Mutating an antibody Fv against a DUF2059 domain-containing protein

The antibody covered a largely helical surface of the target, a DUF2059 domain-containing protein from Bacteria candidate phyla. A hydrophobic patch of leucine, phenylalanine and methionine lay beside a stretch rich in glutamate. All structures and outcomes described here were computed, and none was tested by experiment.

Target sequence: MDIDYSKIEAELVEELALAGLPQPKREELLGKMLEALLKRIFMDTMERLGEKGMTEYESLIETEPSEAAVGKFLEEHIPNYGAFVQDIVDQFKKDIKAVAA

Starting antibody: VH: EVQLQESGPSLVKPSQTLSLTCSVTGDSITYSFWSWIRKFPGNKLEYMGYIYLFDFTRYHPSLKSRISITRDTSKNQYYLQLNSVTTEDTATYYCASRLLAVWGAGTTVTVSS VL: DIVLTQSPATLSVTPGDSVSLSCRASQSISDYLHWYQQKSHESPRLLIKYATESVSGIPSRFSGSGSGTDFTLSINSVETEDFGMYFCQQSHSLPRTFGGGTKLEIK

Co-folded model of the target and the binder:
Amino acid sequence: MDIDYSKIEAELVEELALAGLPQPKREELLGKMLEALLKRIFMDTMERLGEKGMTEYESLIETEPSEAAVGKFLEEHIPNYGAFVQDIVDQFKKDIKAVAA
Amino acid sequence: EVQLQESGPSLVKPSQTLSLTCSVTGDSITYSFWSWIRKFPGNKLEYMGYIYLFDFTRYHPSLKSRISITRDTSKNQYYLQLNSVTTEDTATYYCASRLLAVWGAGTTVTVSS
Amino acid sequence: DIVLTQSPATLSVTPGDSVSLSCRASQSISDYLHWYQQKSHESPRLLIKYATESVSGIPSRFSGSGSGTDFTLSINSVETEDFGMYFCQQSHSLPRTFGGGTKLEIK
């Protein structure tokens, strides 16, 4: 499953009322939030893979695989990976909104 | 061509922290796995751990309470800290790329009073 | 921890001999076994990855075989530059572990 970063960015701009910021500041803030989200997705994915899954992931990445090959690997090890990621995105947005409130 | 070079002290006193630097040239450290390994007197090798994307680390379980691997991608360097060293930590320390395909030259660290 | 037992501890041979070095794992590691050479005063060098896969720049006289628990590094017609230590290393489970090494020395 492909993560729709443009959609997530649009949602963050709307939900956190970032449109009032100068464009350079808005883009900097969105970049930092997306990096934090990607880190959270990565860390939670590694935890879910477990020790054996992490070792197999290491071996796969060594081959410089296509995005499709990585997606297939993740889906095989984490059934319904798209839903797994969406839950992380939803929780991330909730956490950000709670801090901003 | 990827090259790795260790640097740091050659002598550390017991109970102190061992700190080493690995400088990497020829590739960015951002998107790959970077390892620390040590070789004890008697030719015994021990895989200590690695650092990866987003500062993700995995460590040898016996070292987990004392080891820290960190990095500075702007300097293309990664680091080893080993706390509370004893004479049993005397070894030659190597940094290495993923799959341990490319190794640094090694730096010998003696832990002694 | 997965224990890798290498045998023999020392092999004394004449250049031109063909040799086999053994690595045995305490439990199955599939093909996650790698071979390294370390000559005196040098860093280790990767020879064979994933039990049987060749590595670019390594002479074809080096080959690997095995899977599961029993692995072999073969050197056809040993050359004088081949003398040194040989290590196996597994990447199947954490902690990654090394064998104790085999010293290949001139007879």

Antibody residues carry H: for the heavy chain or L: for the light chain, numbered sequentially along each chain rather than by an antibody scheme. Target residues have no prefix.

At the start, H:Y52, H:F54 and H:F56 of CDR-H2 covered L38, K39, F42, M43, M46, M54 and Y57. Along the acidic stretch, H:R58 paired with E51 and L:R96 with E58, while H:F33 rested on E58, H:R98 lay against E62, and L:Y50 hydrogen-bonded to S59. Each variant was made from the running best and compared with it, beginning with this design.

(1) H:Y52→S was strongly disfavored by the calculation. The tyrosine, in CDR-H2, had rested against F42 and Y57, and with serine there the antibody could not be placed reliably on the target. Serine keeps a hydroxyl but has no ring, so the likely loss was the broad surface that met those two aromatics. The starting design remained the running best.

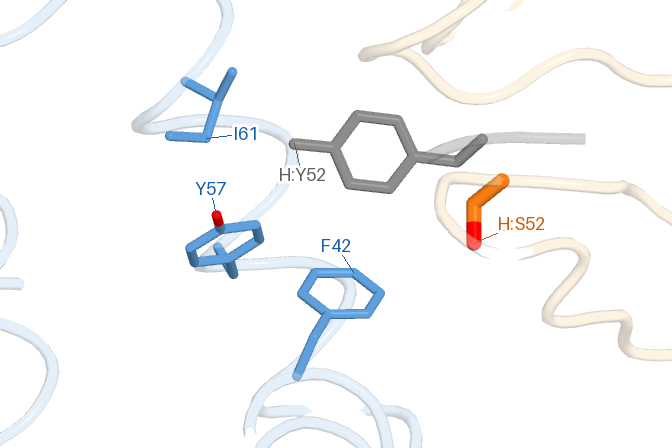
H:Y52→S beside F42, Y57 and I61, with the old side chain in gray, the new one in orange and target residues in blue. In every panel, a dashed line is a polar contact in that particular model; some don't hold up in repeat predictions, and the text doesn't count them.

(2) L:I29→V and L:Y32→K, both in CDR-L1, were together predicted to stabilize the complex greatly. Position 29 had no persistent target contact before or after. L:Y32 had only grazed E56, whereas the lysine lay against S59. Elsewhere, H:R58 gained hydrogen bonds to T55 and the E51 backbone and settled against E58, while H:Y52 lost Y57 and L:Y50 lost its hydrogen bond to S59. Added positive charge plausibly suited this acidic surface, but neither mutation was tested alone. This variant became the running best.

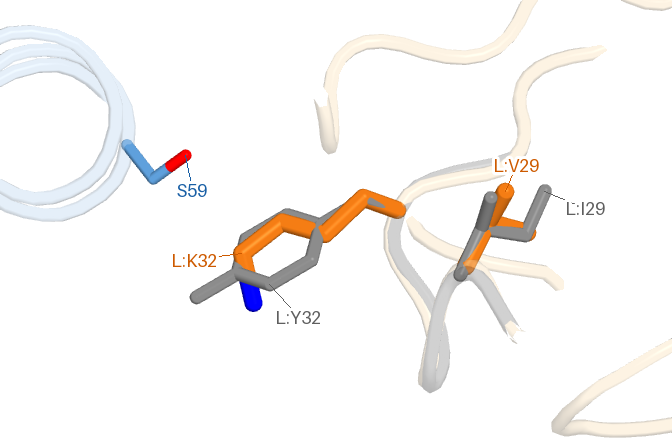
L:Y32→K and L:I29→V with S59, the old binder superimposed on the new pose.

(3) For L:R96→Y, the predicted effect was negative. This CDR-L3 arginine had formed salt bridges with both E58 and E62, and tyrosine offered only a hydrogen bond to E58. H:R98 also lost its packing against E64, and L:K32 came away from S59. A neutral side chain was presumably a poor substitute for a cation between two carboxylates, and the arginine stayed.

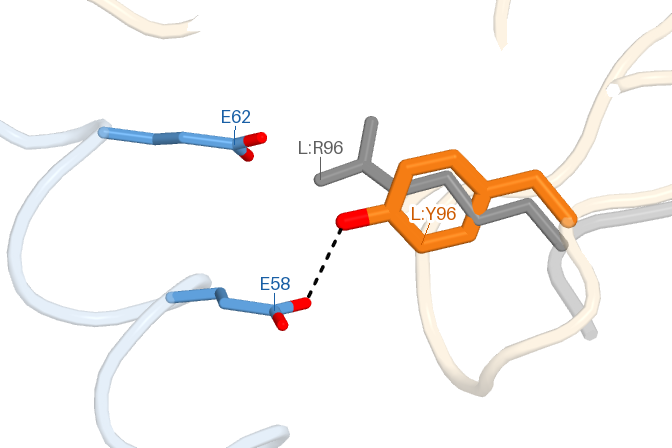
L:R96→Y with target residues E58 and E62.

(4) The pair H:R58→T and H:R98→H was predicted to be very harmful. H:R58 had formed salt bridges with E51 and E58, hydrogen-bonded to T55 and the E51 backbone, and lain against M54. H:R98, in CDR-H3, had paired with E64 and bonded to the E62 backbone. No dependable binding pose remained. Threonine is short and histidine mostly neutral, so both reach and charge were probably missed, though the damage could not be divided between the sites. Both arginines were kept.

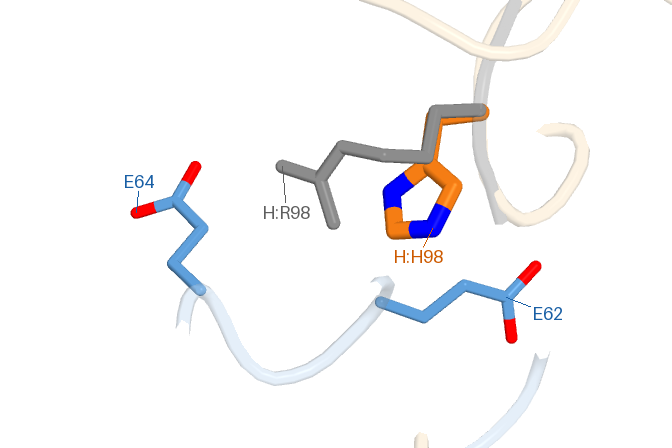
H:R98→H with E62 and E64, the variant superimposed on the earlier design's pose.

(5) L:Y50→A was predicted to be harmless, though no real improvement. In the running best, this CDR-L2 tyrosine hydrogen-bonded to E62 and leaned on T63, whereas alanine made no lasting contact. That both interactions could go at so little cost suggested they contributed little. The mutation was not carried forward.

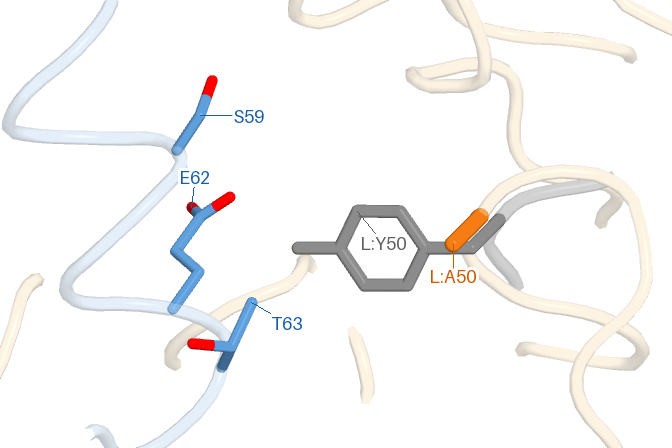
L:Y50→A near S59, E62 and T63.

(6) With H:F56→I, the antibody was predicted to bind much more weakly. The phenylalanine had nestled among F42, M43, M46 and M54, and its replacement left the docking uncertain. Isoleucine is also hydrophobic, but it is shorter and branches near the backbone. The patch seemed to need the reach and flat face of a ring, against which flexible methionines fit well. H:F56 was retained.

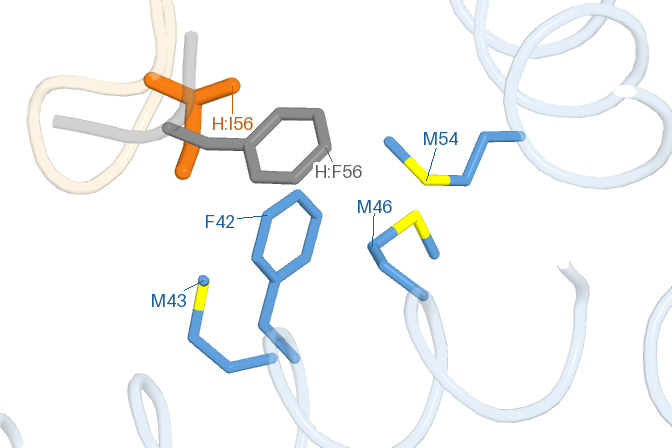
H:F56→I among F42, M43, M46 and M54.

(7) The calculation disfavored H:Y50→F. This CDR-H2 tyrosine had both lain against E58 and hydrogen-bonded to it. Without the hydroxyl, the antibody took up a different pose, in which the ring met E62 instead. The hydrogen bond probably helped hold the antibody in register along the helix. The running best was unchanged.

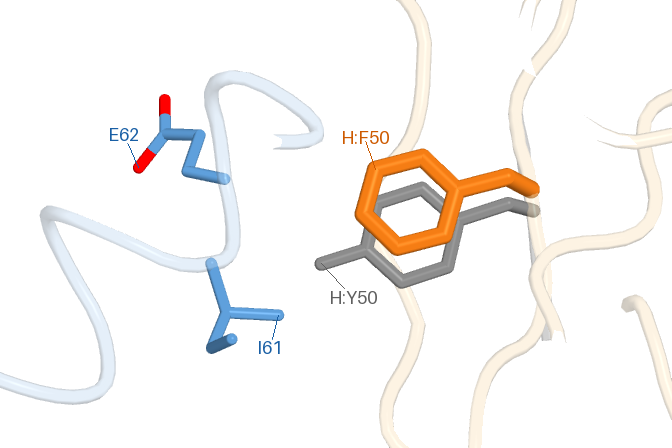
H:Y50→F with I61 and E62, the old binder superimposed on the new pose.

(8) Combining H:Y50→W with H:F54→L had a large negative predicted effect. The pose again changed, with tryptophan against I61 and E64 rather than bonded to E58. Leucine still met L38, K39 and F42, as the phenylalanine had. The lost bond to E58 echoed the previous variant, but the bulkier ring at 50 or the smaller side chain at 54 could have added to the cost. Neither was adopted.

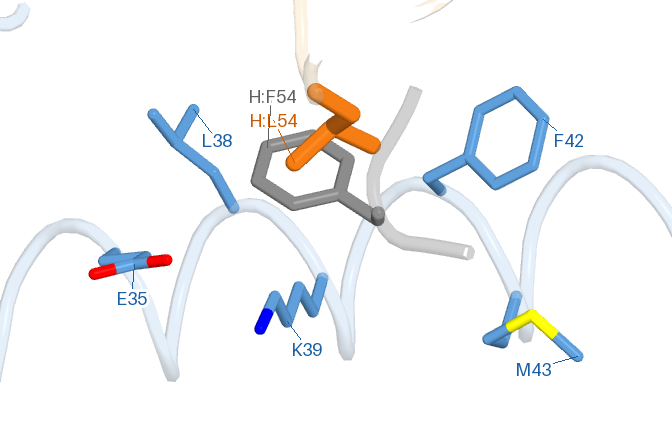
H:F54→L beside E35, L38, K39, F42 and M43.

(9) L:Y50→G made no appreciable difference in the calculation. Removing the side chain gave up the contacts with E62 and T63, and L:K32 also lost touch with S59. Together with the alanine result, this suggested that the light-chain tyrosine was dispensable, although with nothing gained it stayed in the running best.

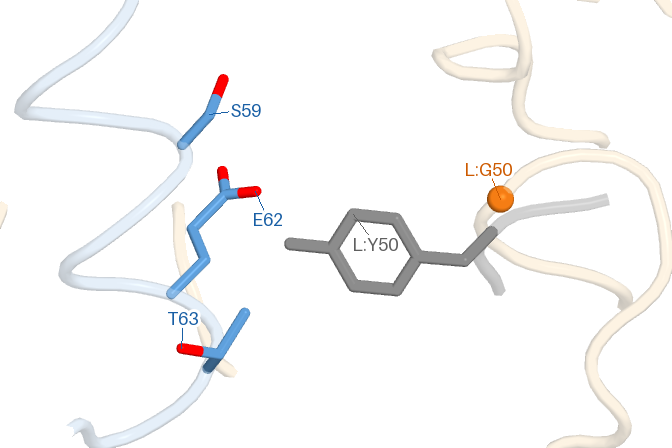
L:Y50→G near S59, E62 and T63.

(10) Together, H:Y52→K and L:Y50→W were predicted to destabilize the complex severely. H:Y52 had been lying against F42, and L:Y50 against T63 with a bond to E62; the variant had no well-defined pose. Replacing the heavy-chain ring with a charge beside F42 was a plausible cause, given the earlier serine result. However, tolerance of small residues at L:50 did not show that tryptophan would fit. Both mutations were dropped.

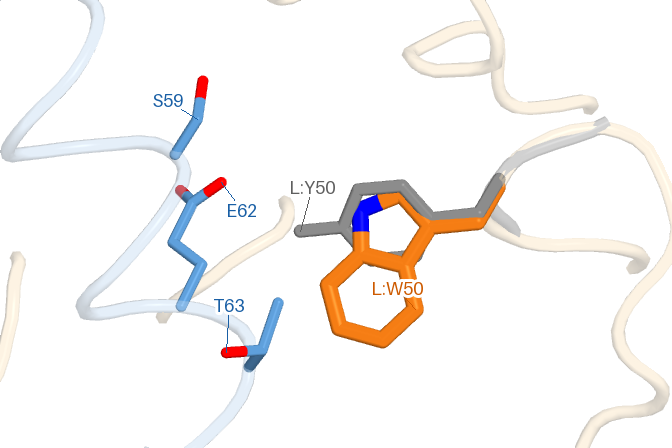
L:Y50→W with S59, E62 and T63, the variant overlaid on the earlier design's pose.

(11) H:Y50→E was heavily disfavored by the calculation. A ring that had hydrogen-bonded to E58 gave way to a carboxylate, and no convincing complex emerged. Glutamate would lose the same bond as phenylalanine and would probably repel E58 as well, which may explain why it fared worse. The tyrosine stayed.

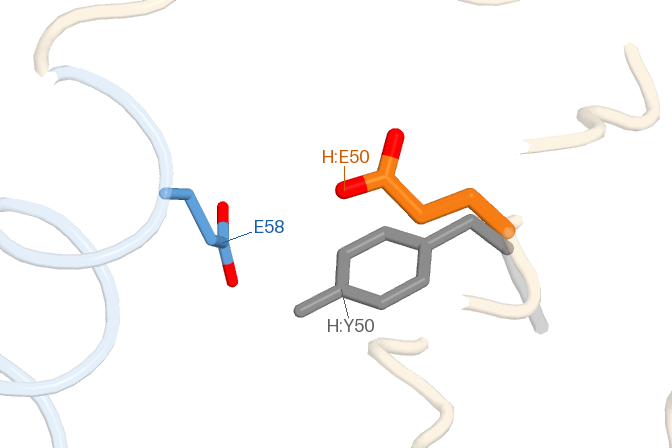
H:Y50→E with E58, the variant overlaid on the earlier design's pose.

(12) For H:R58→I with H:R98→Y, the predicted effect was strongly negative. The arginines had linked the antibody to E51, T55 and E58 at one site and to E62 and E64 at the other, and without them its position was again unresolved. More hydrophobic replacements did not rescue the binding mode, which was consistent with a need for positive charge at one or both sites. The variant was set aside.

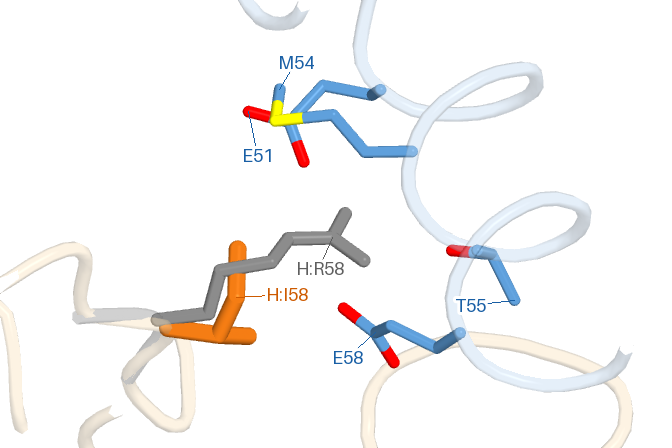
H:R58→I with E51, M54, T55 and E58, the variant overlaid on the earlier design's pose.

(13) H:F33→H with L:S91→Y was predicted to be roughly neutral. In CDR-H1, histidine kept the phenylalanine's contact with I61 but lost that with E58. In CDR-L3, tyrosine only brushed T55, S59 and E62, just as serine had. Both sites appeared to have some latitude, although opposing effects could have canceled. The running best stood.

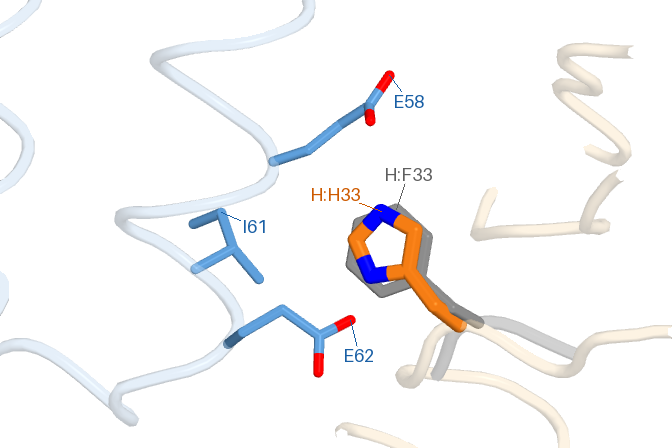
H:F33→H beside E58, I61 and E62.

(14) L:L94→F was predicted to be helpful. This CDR-L3 position stayed at the fringe of the interface: leucine had skimmed E51 and T55, and phenylalanine skimmed T55 and E58. H:Y52 regained Y57, while H:R98 lost its packing against E62 and L:R96 its salt bridge with E58. The larger ring may have adjusted how the antibody sat, but these contacts did not clearly explain the gain. The variant became the running best.

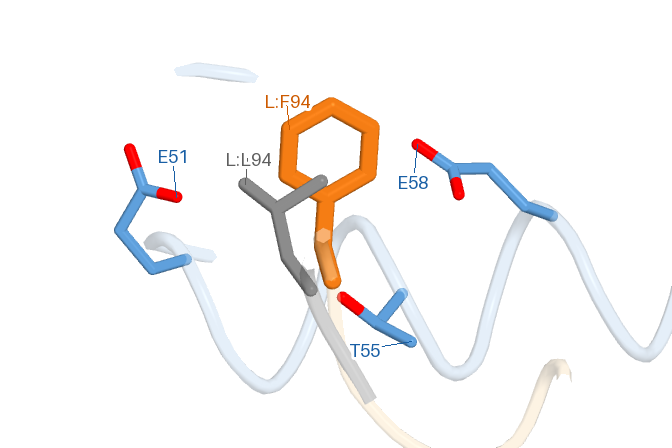
L:L94→F near E51, T55 and E58.

(15) An antibody carrying H:F33→L and H:Y52→E was predicted to bind far more weakly. The original rings had covered E58 and I61, and F42 and Y57, respectively, and no trustworthy pose survived their replacement. A carboxylate would be ill suited to aromatic neighbors on an already acidic target, and serine alone at H:52 had been very damaging. The leucine's share remained unknown, and neither mutation was kept.

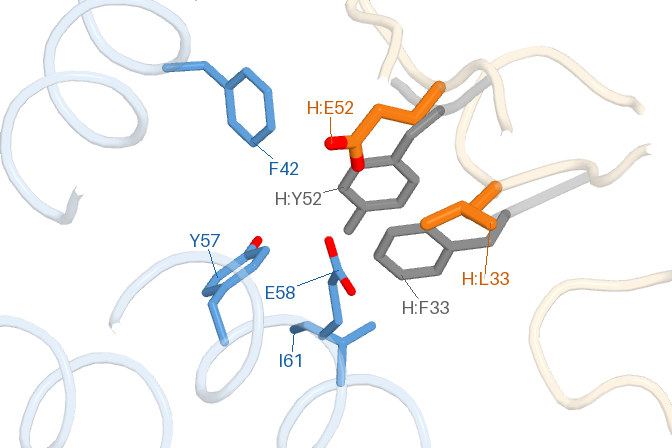
H:Y52→E and H:F33→L with F42, Y57, E58 and I61, the variant superimposed on the earlier design's pose.

(16) The calculation was essentially indifferent to L:D31→N with L:S91→N. Position 31, in CDR-L1, had no stable target contact with either residue, perhaps explaining why removing its negative charge brought no evident benefit. At 91, glancing contacts gave way to a backbone hydrogen bond with S59, but that did not improve the pair overall. The running best was retained.

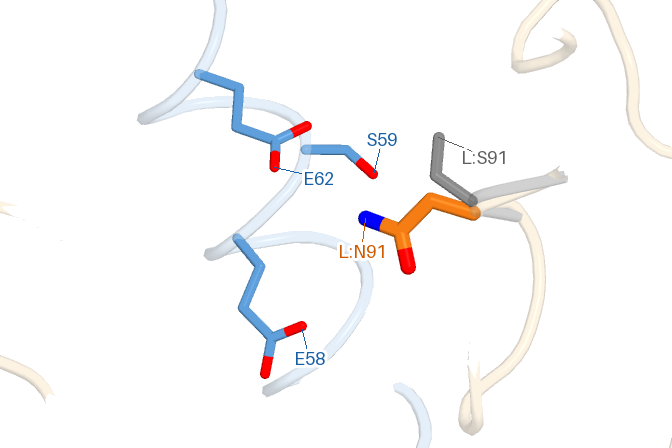
L:S91→N beside E58, S59 and E62.

(17) L:R96→K was predicted to be harmless, without offering an advantage. By this point the arginine formed a salt bridge only with E62, and lysine preserved it, although H:Y52 lost contact with Y57. Set against the earlier tyrosine result, this suggested that positive charge mattered more here than arginine's particular shape. The mutation was not taken up.

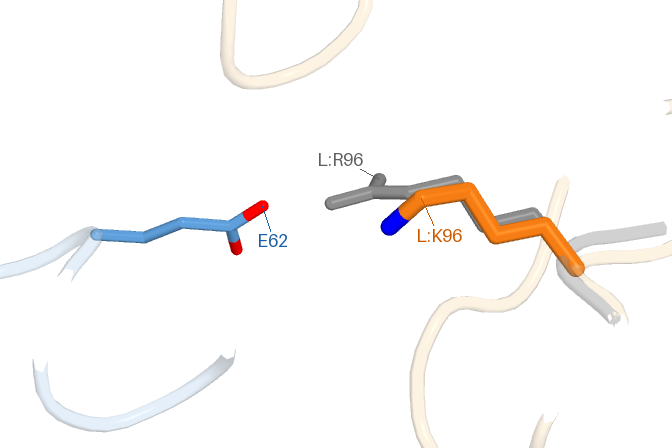
L:R96→K with target residue E62.

(18) Pairing H:L99→I with L:R96→K left the predicted stability about the same. Isoleucine in CDR-H3 rested against E62 as leucine had, lysine again kept the salt bridge, and H:R98 regained its packing against E62. Both substitutions conserved the chemistry of their sites, which probably explained the small response. Neither was carried forward.

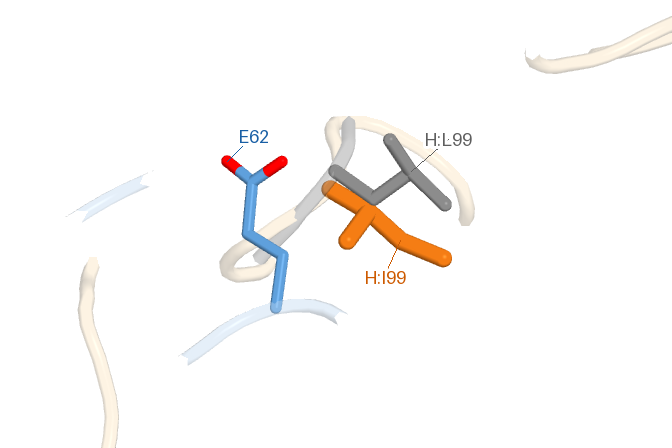
H:L99→I with target residue E62.

The best design overall was variant 14, carrying L:I29→V, L:Y32→K and L:L94→F. The calculation favored it over the starting antibody by a wide margin and modelled its interface with confidence.

Final antibody: VH: EVQLQESGPSLVKPSQTLSLTCSVTGDSITYSFWSWIRKFPGNKLEYMGYIYLFDFTRYHPSLKSRISITRDTSKNQYYLQLNSVTTEDTATYYCASRLLAVWGAGTTVTVSS VL: DIVLTQSPATLSVTPGDSVSLSCRASQSVSDKLHWYQQKSHESPRLLIKYATESVSGIPSRFSGSGSGTDFTLSINSVETEDFGMYFCQQSHSFPRTFGGGTKLEIK

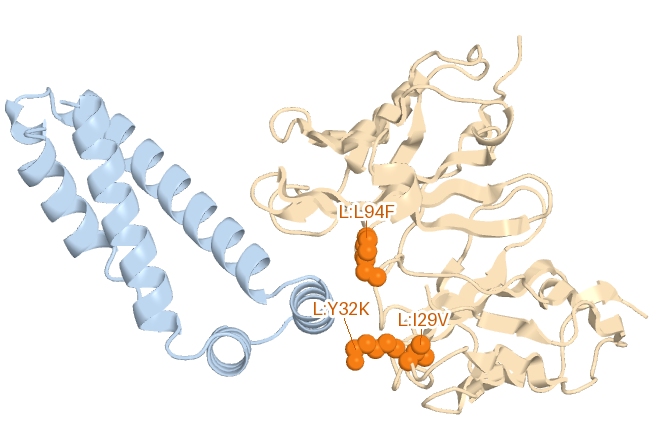
The whole final complex, with the target in pale blue, the binder in pale orange and side chains that differ from the start as orange spheres.

For this target, the predictions favored aromatic side chains over the hydrophobic patch and positive charges along the glutamates. CDR-H2 carried much of the interface. H:F56 needed its ring among F42 and the methionines, H:Y52 its ring against F42 and Y57, and H:Y50 its hydroxyl directed at E58. H:F54 covered L38, K39 and F42, though it was never changed alone. On the acidic side, the calculation favored keeping H:R58 at E51 and E58 and H:R98 at E64, which were tested only as a pair, and either arginine or lysine at L:96, facing E62.

The predicted gains came from the light chain's edge of the interface, through L:K32 together with L:V29, and through L:F94. L:Y50 could be trimmed with little effect, and H:33, H:99, L:31 and L:91 accepted some substitutions in paired variants. The changes to avoid, on these predictions, were small or charged residues at H:52, a branched aliphatic in place of H:F56, loss of the H:Y50 hydroxyl or an acid in its place, and removal of the positive charges facing the glutamates.